# Reading the interface of a minibinder through its mutations

The target is an EVE domain-containing protein from Bdellovibrionota.

Target sequence: MANTESRVLGMSRAAKNSEKSKSATQDDGTIGFWLIKSKPSCYSIEQFARDKKTLWTGIRNYQARNFMMTGMKSGDQFLFYHSNVESPGVFGVGYVVKPNQADPSALDQRGEQYDPRASHDHPVWFCAEVGYLGHLKHPLTLEEIKSIKELNGMALLRKGRRLSIQPVSEAEFSIILKSAGGLK

Starting binder sequence: MSNLTKPEKKFLRRAEKAEERFQRLLKANGAGGVEAATKLFLLQLMIIYDNFLEDVKKEKKKKQ

Modelled complex:
Amino acid sequence: MANTESRVLGMSRAAKNSEKSKSATQDDGTIGFWLIKSKPSCYSIEQFARDKKTLWTGIRNYQARNFMMTGMKSGDQFLFYHSNVESPGVFGVGYVVKPNQADPSALDQRGEQYDPRASHDHPVWFCAEVGYLGHLKHPLTLEEIKSIKELNGMALLRKGRRLSIQPVSEAEFSIILKSAGGLK
Amino acid sequence: MSNLTKPEKKFLRRAEKAEERFQRLLKANGAGGVEAATKLFLLQLMIIYDNFLEDVKKEKKKKQ
């Protein structure tokens, strides 16, 4: 568990140094940005649009779990990325409704995501409830993302680690949105 | 000012940051991106407001 600020004019003068050293545990009013991967055969952006909201279950990497437990905040936004298709890429945008939820799929003994170490009183796996925001006007393929110099630092482009949940900077998010022509 | 509740202070801080981000989106995307920037801003504000209502509801239960 789970899971400091410049001040507005008219209240008092701000002590700005604490904002520069803030950790992820303090709510300075900003939102975070993410990329979440999904296979269309498992959960497509079309299904996401129909559902409006869903619990993003099935995360079984500890770093990805920790992103959903303590990294994400309600209101954060994310790029919806499709893998395992002819042209992998970002197809839409979603938001975090409620992070840090025990993952119920870990308790279903008949499911593929069952983990006998988890129990109601001692959860091991965590997920987030997420909501649909919109489709990109023009999906932005992985090939196109690689061609944009400003995106070279994205975790998506790193060799080796292929986490299904990755942090994205506000600048990276904005560049992808602009390159895609915005939302439908 | 000194009479703002914790939920109200949190709401105002979040709304201010949402507006600052909206301005950055407008600058980055130019005239062609106004619709997307506005949609993202309005959706962010809706989420902030929903969280505010939940926070107010929790404060009332604590005073019960």

All structures here are computed models of binder and target together, and all outcomes are predicted from them rather than measured.

## 1. Ile47Val

In the starting design, our first baseline, Ile47 on binder helix 2 rests against the target's Gly75 and Tyr95. Valine keeps its branched shape with one carbon fewer.

The predicted effect is positive, and Ile47Val joins the baseline. Val47 retains both partners. Elsewhere, binder Leu40 reaches target Leu133, binder Leu43 meets target Tyr95, and binder Asn29 hydrogen-bonds to the backbone of target Lys178. The smaller side chain may let the helices settle more closely.

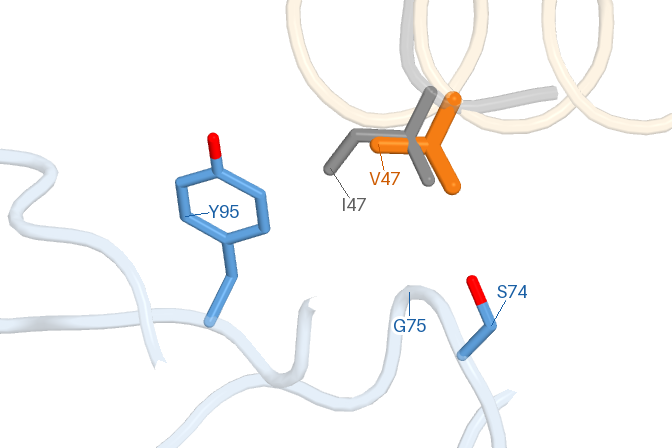
Ile47Val, with the old side chain in gray, the new one in orange, and target Ser74, Gly75 and Tyr95 in blue. Only one of the repeated predictions is pictured each time, with dashes for its possible hydrogen bonds; the text follows the consensus of the predictions, so the two can differ.

## 2. Gln44Arg

Binder Gln44, on helix 2, lies against target Ile31. Arginine lengthens the side chain and adds a positive charge.

This has a strongly negative predicted effect. The binder cannot be placed reliably, so there are no new contacts to interpret. Perhaps the extra length or charge suits this site poorly.

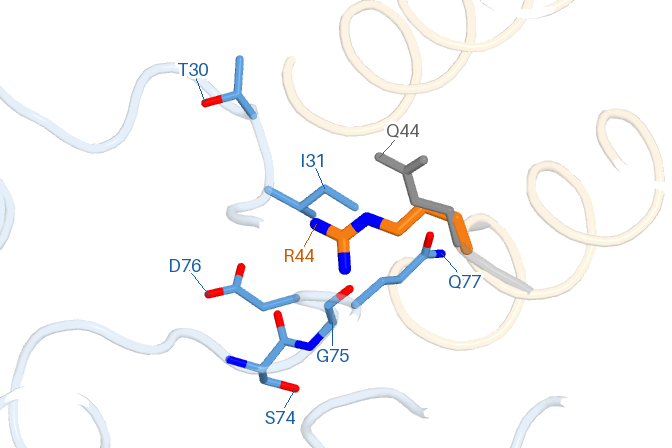
Gln44Arg overlaid on the baseline pose, near target Ile31, Ser74 and Gln77.

## 3. Lys39Thr

Lys39 on binder helix 2 leans on target Leu133 and hydrogen-bonds to its backbone. This mutant has threonine instead.

The predicted effect is sharply negative, and no dependable binding arrangement emerges. Threonine is probably too short to reach the same backbone, and it is also less favorable in a helix.

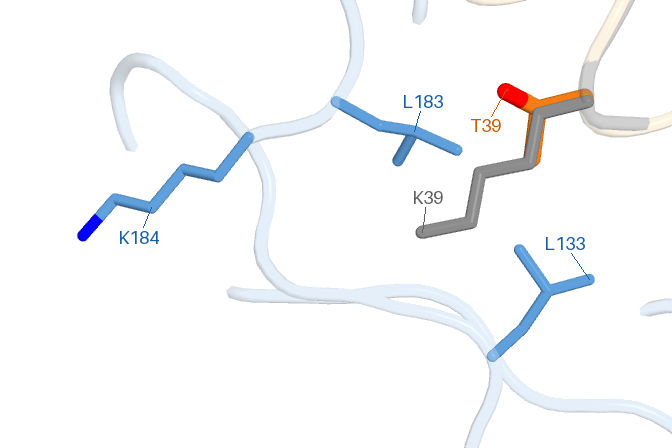
Lys39Thr superposed on the baseline pose, beside target Leu133, Leu183 and Lys184.

## 4. Asn29Leu and Gln44Arg

Binder Asn29, on helix 1, touches target Lys178 and hydrogen-bonds to its backbone. It becomes leucine, while binder Gln44, next to target Ile31, becomes arginine.

Together they have a strongly negative predicted effect. Leu29 stays against Lys178 without the hydrogen bond, and Arg44 keeps Ile31 while bonding to the backbone of target Ser74. Binder Arg21 gains contact with Ile31 and a salt bridge to target Glu170. However, binder Arg13 and Ala28 lose hydrogen bonds to target Asp27 and Lys178, respectively, and binder Lys17 leaves target Thr30. Given mutant 2, Arg44 is the likelier cause.

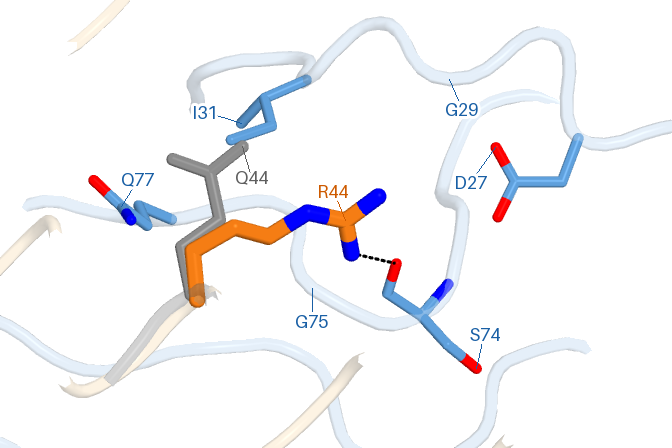
Gln44Arg among target residues including Ile31, Ser74 and Gly75.

## 5. Arg13Ala

Arg13 on binder helix 1 forms a salt bridge with target Asp27, hydrogen-bonds to its backbone and touches target Asp28. Alanine cuts it back to a methyl group.

The predicted effect is negative, and large. Ala13 has no lasting contact with the target, and binder Asn29 loses its hydrogen bond to target Lys178. This acidic loop seems to favor a long, positively charged hydrogen-bond donor.

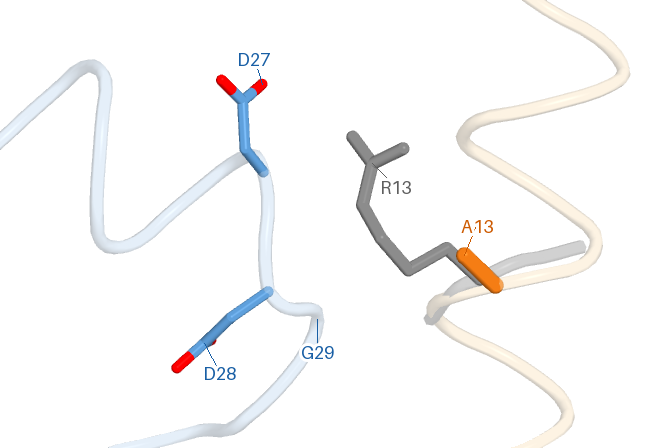
Arg13Ala beside target Asp27, Asp28 and Gly29.

## 6. Lys17Ser

One turn along helix 1, binder Lys17 lies across target Gly29 and Thr30. The mutation substitutes a small, neutral serine.

A strongly negative effect is predicted, with the binder's position left uncertain. Serine probably cannot span the distance to the loop, and losing a positive charge near its aspartates may also matter.

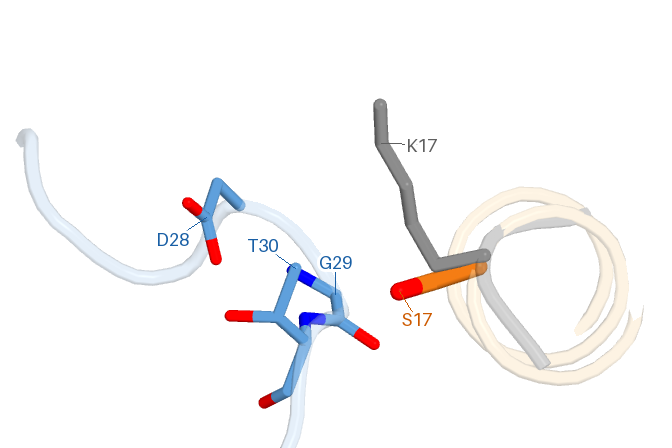
Lys17Ser placed on the baseline pose, with target Asp28, Gly29 and Thr30.

## 7. Arg24Ala

Arg24 on binder helix 1 makes a salt bridge with Glu170, in a helix of the target. Here it becomes alanine.

The predicted effect is heavily negative. The binder sits differently, with Ala24 only grazing target Tyr95. This suggests that the salt bridge helps set the orientation of the whole binder.

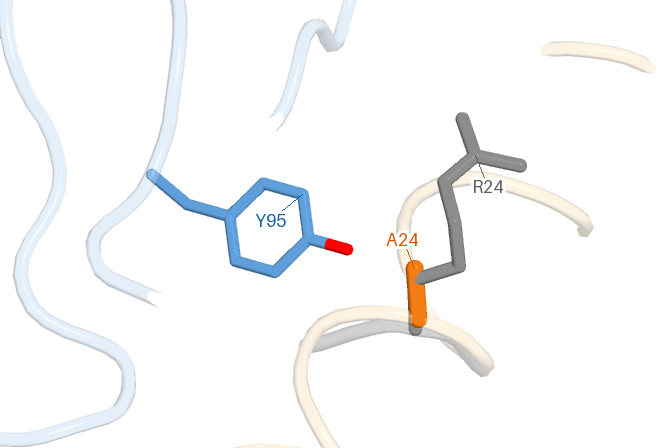
Arg24Ala near target Tyr95, with the baseline binder superposed on the mutant's pose.

## 8. Lys17His

Binder Lys17, which contacts target Gly29 and Thr30, now becomes histidine, a mostly neutral ring.

The predicted effect is negative, though less so than with serine. His17 keeps both contacts and adds a hydrogen bond to the Gly29 backbone, while binder Asn29 loses its bond to target Lys178. The ring may replace some of lysine's packing without replacing its charge. A new hydrogen bond need not improve a design.

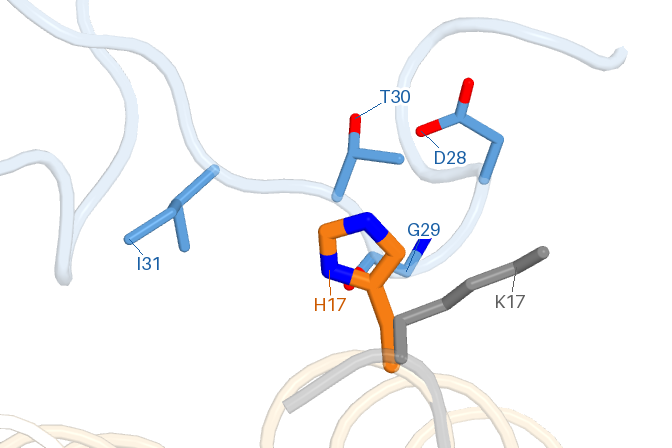
Lys17His alongside target Asp28, Gly29, Thr30 and Ile31.

## 9. Gln44Arg and Asn51Asp

Both mutations fall on binder helix 2. Gln44, against target Ile31, becomes arginine, and Asn51, which just brushes target Ser74, becomes aspartate.

For this pair the predicted effect is strongly negative, and the modelled placement is unreliable. Arg44 alone was enough for such a result, so we learn little about Asp51.

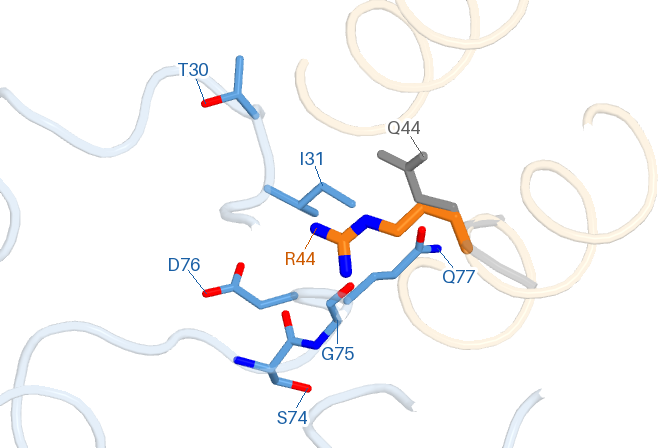
Gln44Arg from the double mutant, overlaid on the baseline pose near target Ile31, Ser74 and Asp76.

## 10. Asn29Leu and Asn51Asp

Leucine replaces binder Asn29, which touches and hydrogen-bonds to target Lys178. Aspartate replaces binder Asn51, in marginal contact with target Ser74.

The predicted effect is positive, and both mutations enter the baseline. Leu29 nestles against target Leu177 and Lys178, and Asp51 hydrogen-bonds to Ser74. These contacts apparently outweigh the hydrogen bonds to Lys178 lost from binder positions 28 and 29, though neither mutation can be credited separately. Each appeared earlier with Arg44, which shows how a harmful partner can obscure a usable mutation.

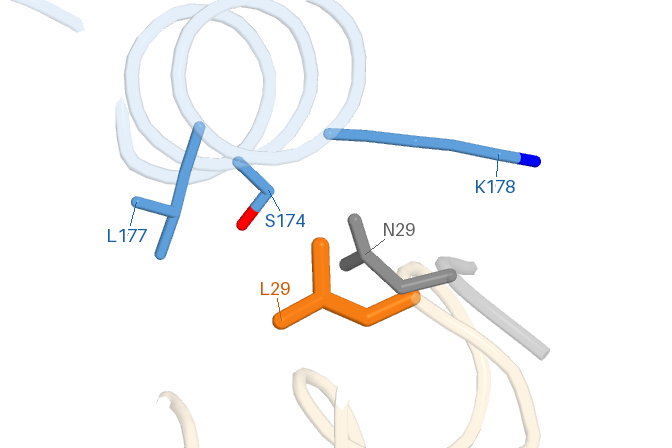
Asn29Leu next to target Ser174, Leu177 and Lys178.

## 11. Arg24Lys and Lys39Arg

Binder Arg24 pairs with target Glu170, and binder Lys39 touches target Leu133 and bonds to its backbone. This mutant exchanges the two residue types, preserving charge.

The exchange has a strongly negative predicted effect and yields no trustworthy complex. Reach and hydrogen-bond geometry probably matter at one or both sites, but we cannot tell which.

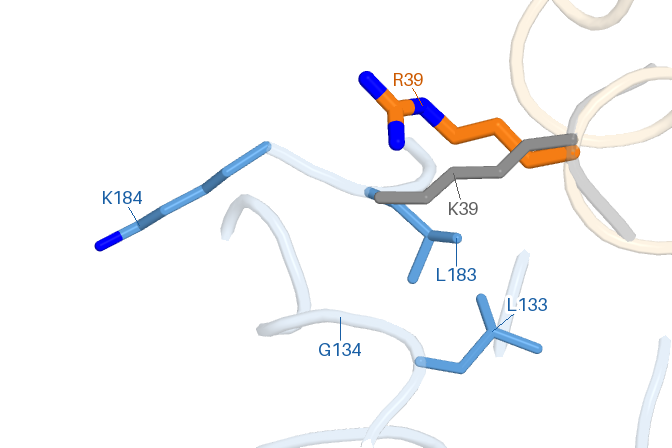
Lys39Arg set onto the baseline pose, near target Leu133, Gly134 and Leu183.

## 12. Arg14Ile and Leu40Gln

Arg14 on binder helix 1 hydrogen-bonds to the backbone of target Ser74, while Leu40 on helix 2 sits against target Leu133 and Leu183. The first becomes nonpolar isoleucine and the second polar glutamine.

The predicted effect is steeply negative. The binder shifts to another arrangement, where Ile14 has no persistent partner and Gln40 contacts target Gln77 and Leu133, hydrogen-bonding to the former. Either losing the arginine or putting an amide among leucines could be responsible.

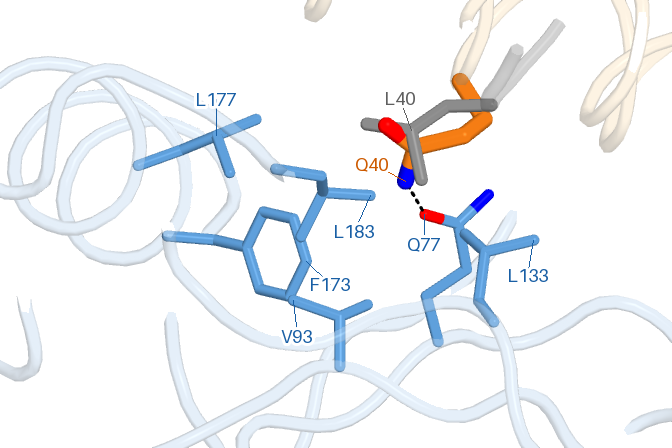
Leu40Gln with target residues including Gln77, Leu133, Leu177 and Leu183.

## 13. Arg24Ile and Ala36Leu

Isoleucine replaces binder Arg24, the partner of target Glu170. Leucine replaces Ala36 on binder helix 2, which fits against target Gly182 and Leu183.

A large negative effect is predicted, without a well-defined binding position. Isoleucine cannot form the salt bridge, which may be explanation enough. Leu36 could also crowd the target loop, but it is not tested alone.

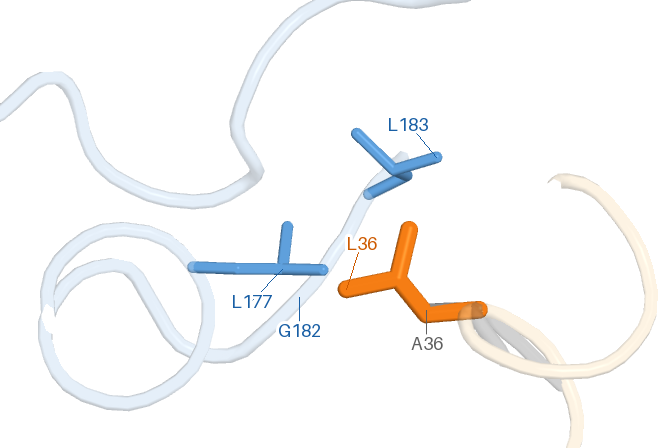
Ala36Leu overlaid on the baseline pose, beside target Leu177, Gly182 and Leu183.

## 14. Gln44Arg

Binder Gln44 still touches target Ile31. Arginine is now introduced into a baseline that carries Leu29 and Asp51.

The predicted effect is strongly negative, and the complex remains unresolved. Since this happens in both backgrounds, the difficulty probably lies with arginine at this site.

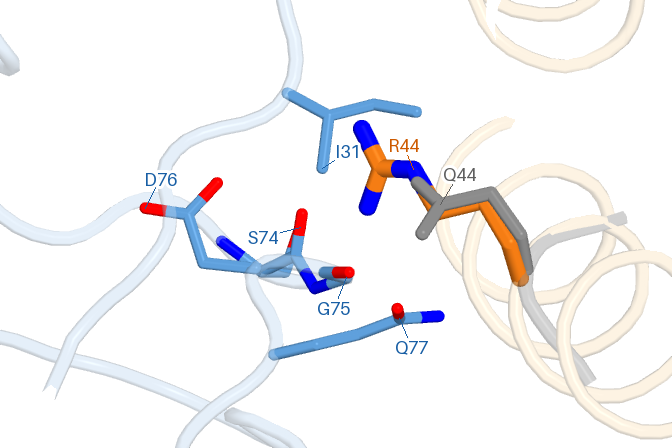
Gln44Arg superposed on the current baseline pose, near target Ile31, Gly75 and Gln77.

## 15. Leu43Gly

Leu43 on binder helix 2 contacts target Tyr95 and Leu133. Glycine removes the side chain entirely.

The predicted effect is positive, so Leu43Gly is carried forward. Gly43 hardly reaches Leu133, but binder Lys39, Leu40 and Met46 gain contacts with target Leu183, Leu177 and Tyr95, respectively. Binder Leu25 leaves target Ser174, and Leu40 leaves Leu133. Glycine usually destabilizes a helix, yet here the freed space may let its neighbors fit better.

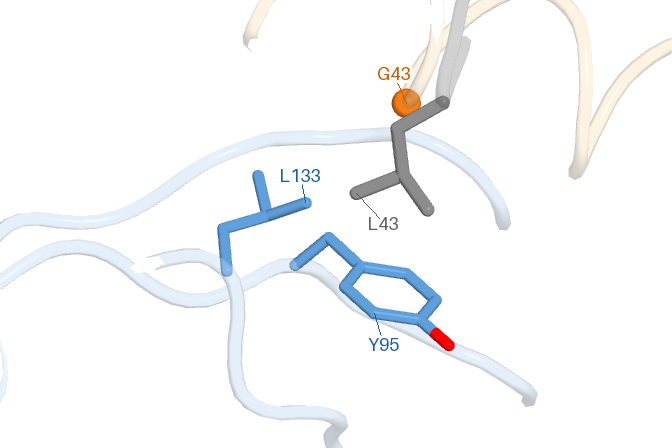
Leu43Gly beside target Tyr95 and Leu133.

## 16. Arg24Gln

Binder Arg24, still salt-bridged to target Glu170, becomes glutamine, which is polar but uncharged.

The mutation's predicted effect is strongly negative, and no convincing placement is found. Alanine and glutamine both fare poorly alone, as do the pairs containing lysine or isoleucine. The site appears to favor arginine's combination of charge and reach.

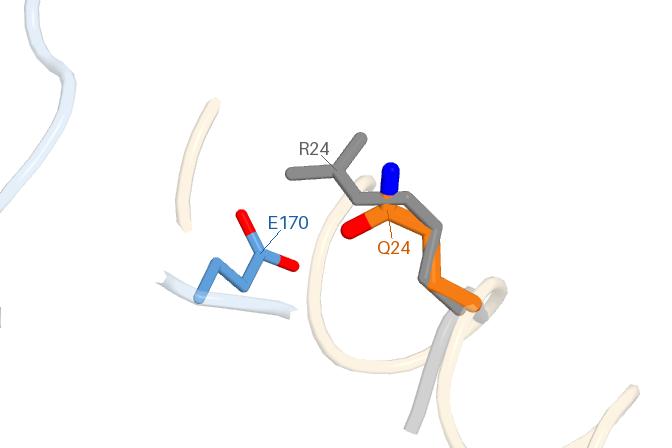
Arg24Gln placed on the baseline pose, with target Glu170.

## The resulting design

The best design is mutant 15, which carries Asn29Leu, Leu43Gly, Ile47Val and Asn51Asp. Relative to the start, their combined predicted effect is strongly positive, and the interface is modelled with confidence.

Final binder sequence: MSNLTKPEKKFLRRAEKAEERFQRLLKALGAGGVEAATKLFLGQLMVIYDDFLEDVKKEKKKKQ

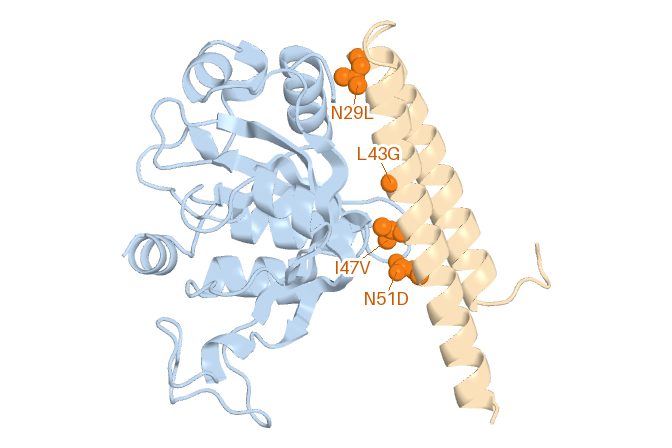
The final complex, with the target in pale blue, the binder in pale orange, and side chains that differ from the start as orange spheres.

## What this target wants from a binder

On binder helix 1, the predictions favor long, basic side chains: Arg13 and Lys17 along the target loop from Asp27 to Thr30, and Arg24 opposite target Glu170. Binder Arg14 bonds to target Ser74, and binder Arg21 meets target Phe33 and Gln77, although neither is tested alone.

On helix 2, they favor modest bulk facing target Tyr95 and Leu133, as with binder Val47 and Gly43, and they favor keeping binder Lys39 and Gln44. Binder Ala36 and Leu40 cover the nonpolar patch around target Leu183. Binder Leu29 and Asp51 are favored as a pair, offering a hydrophobic contact to target Leu177 and a hydrogen bond to target Ser74.

The predictions argue against arginine at binder position 44, against shorter neutral replacements at 13, 17, 24 and 39, and against assuming that lysine and arginine are interchangeable.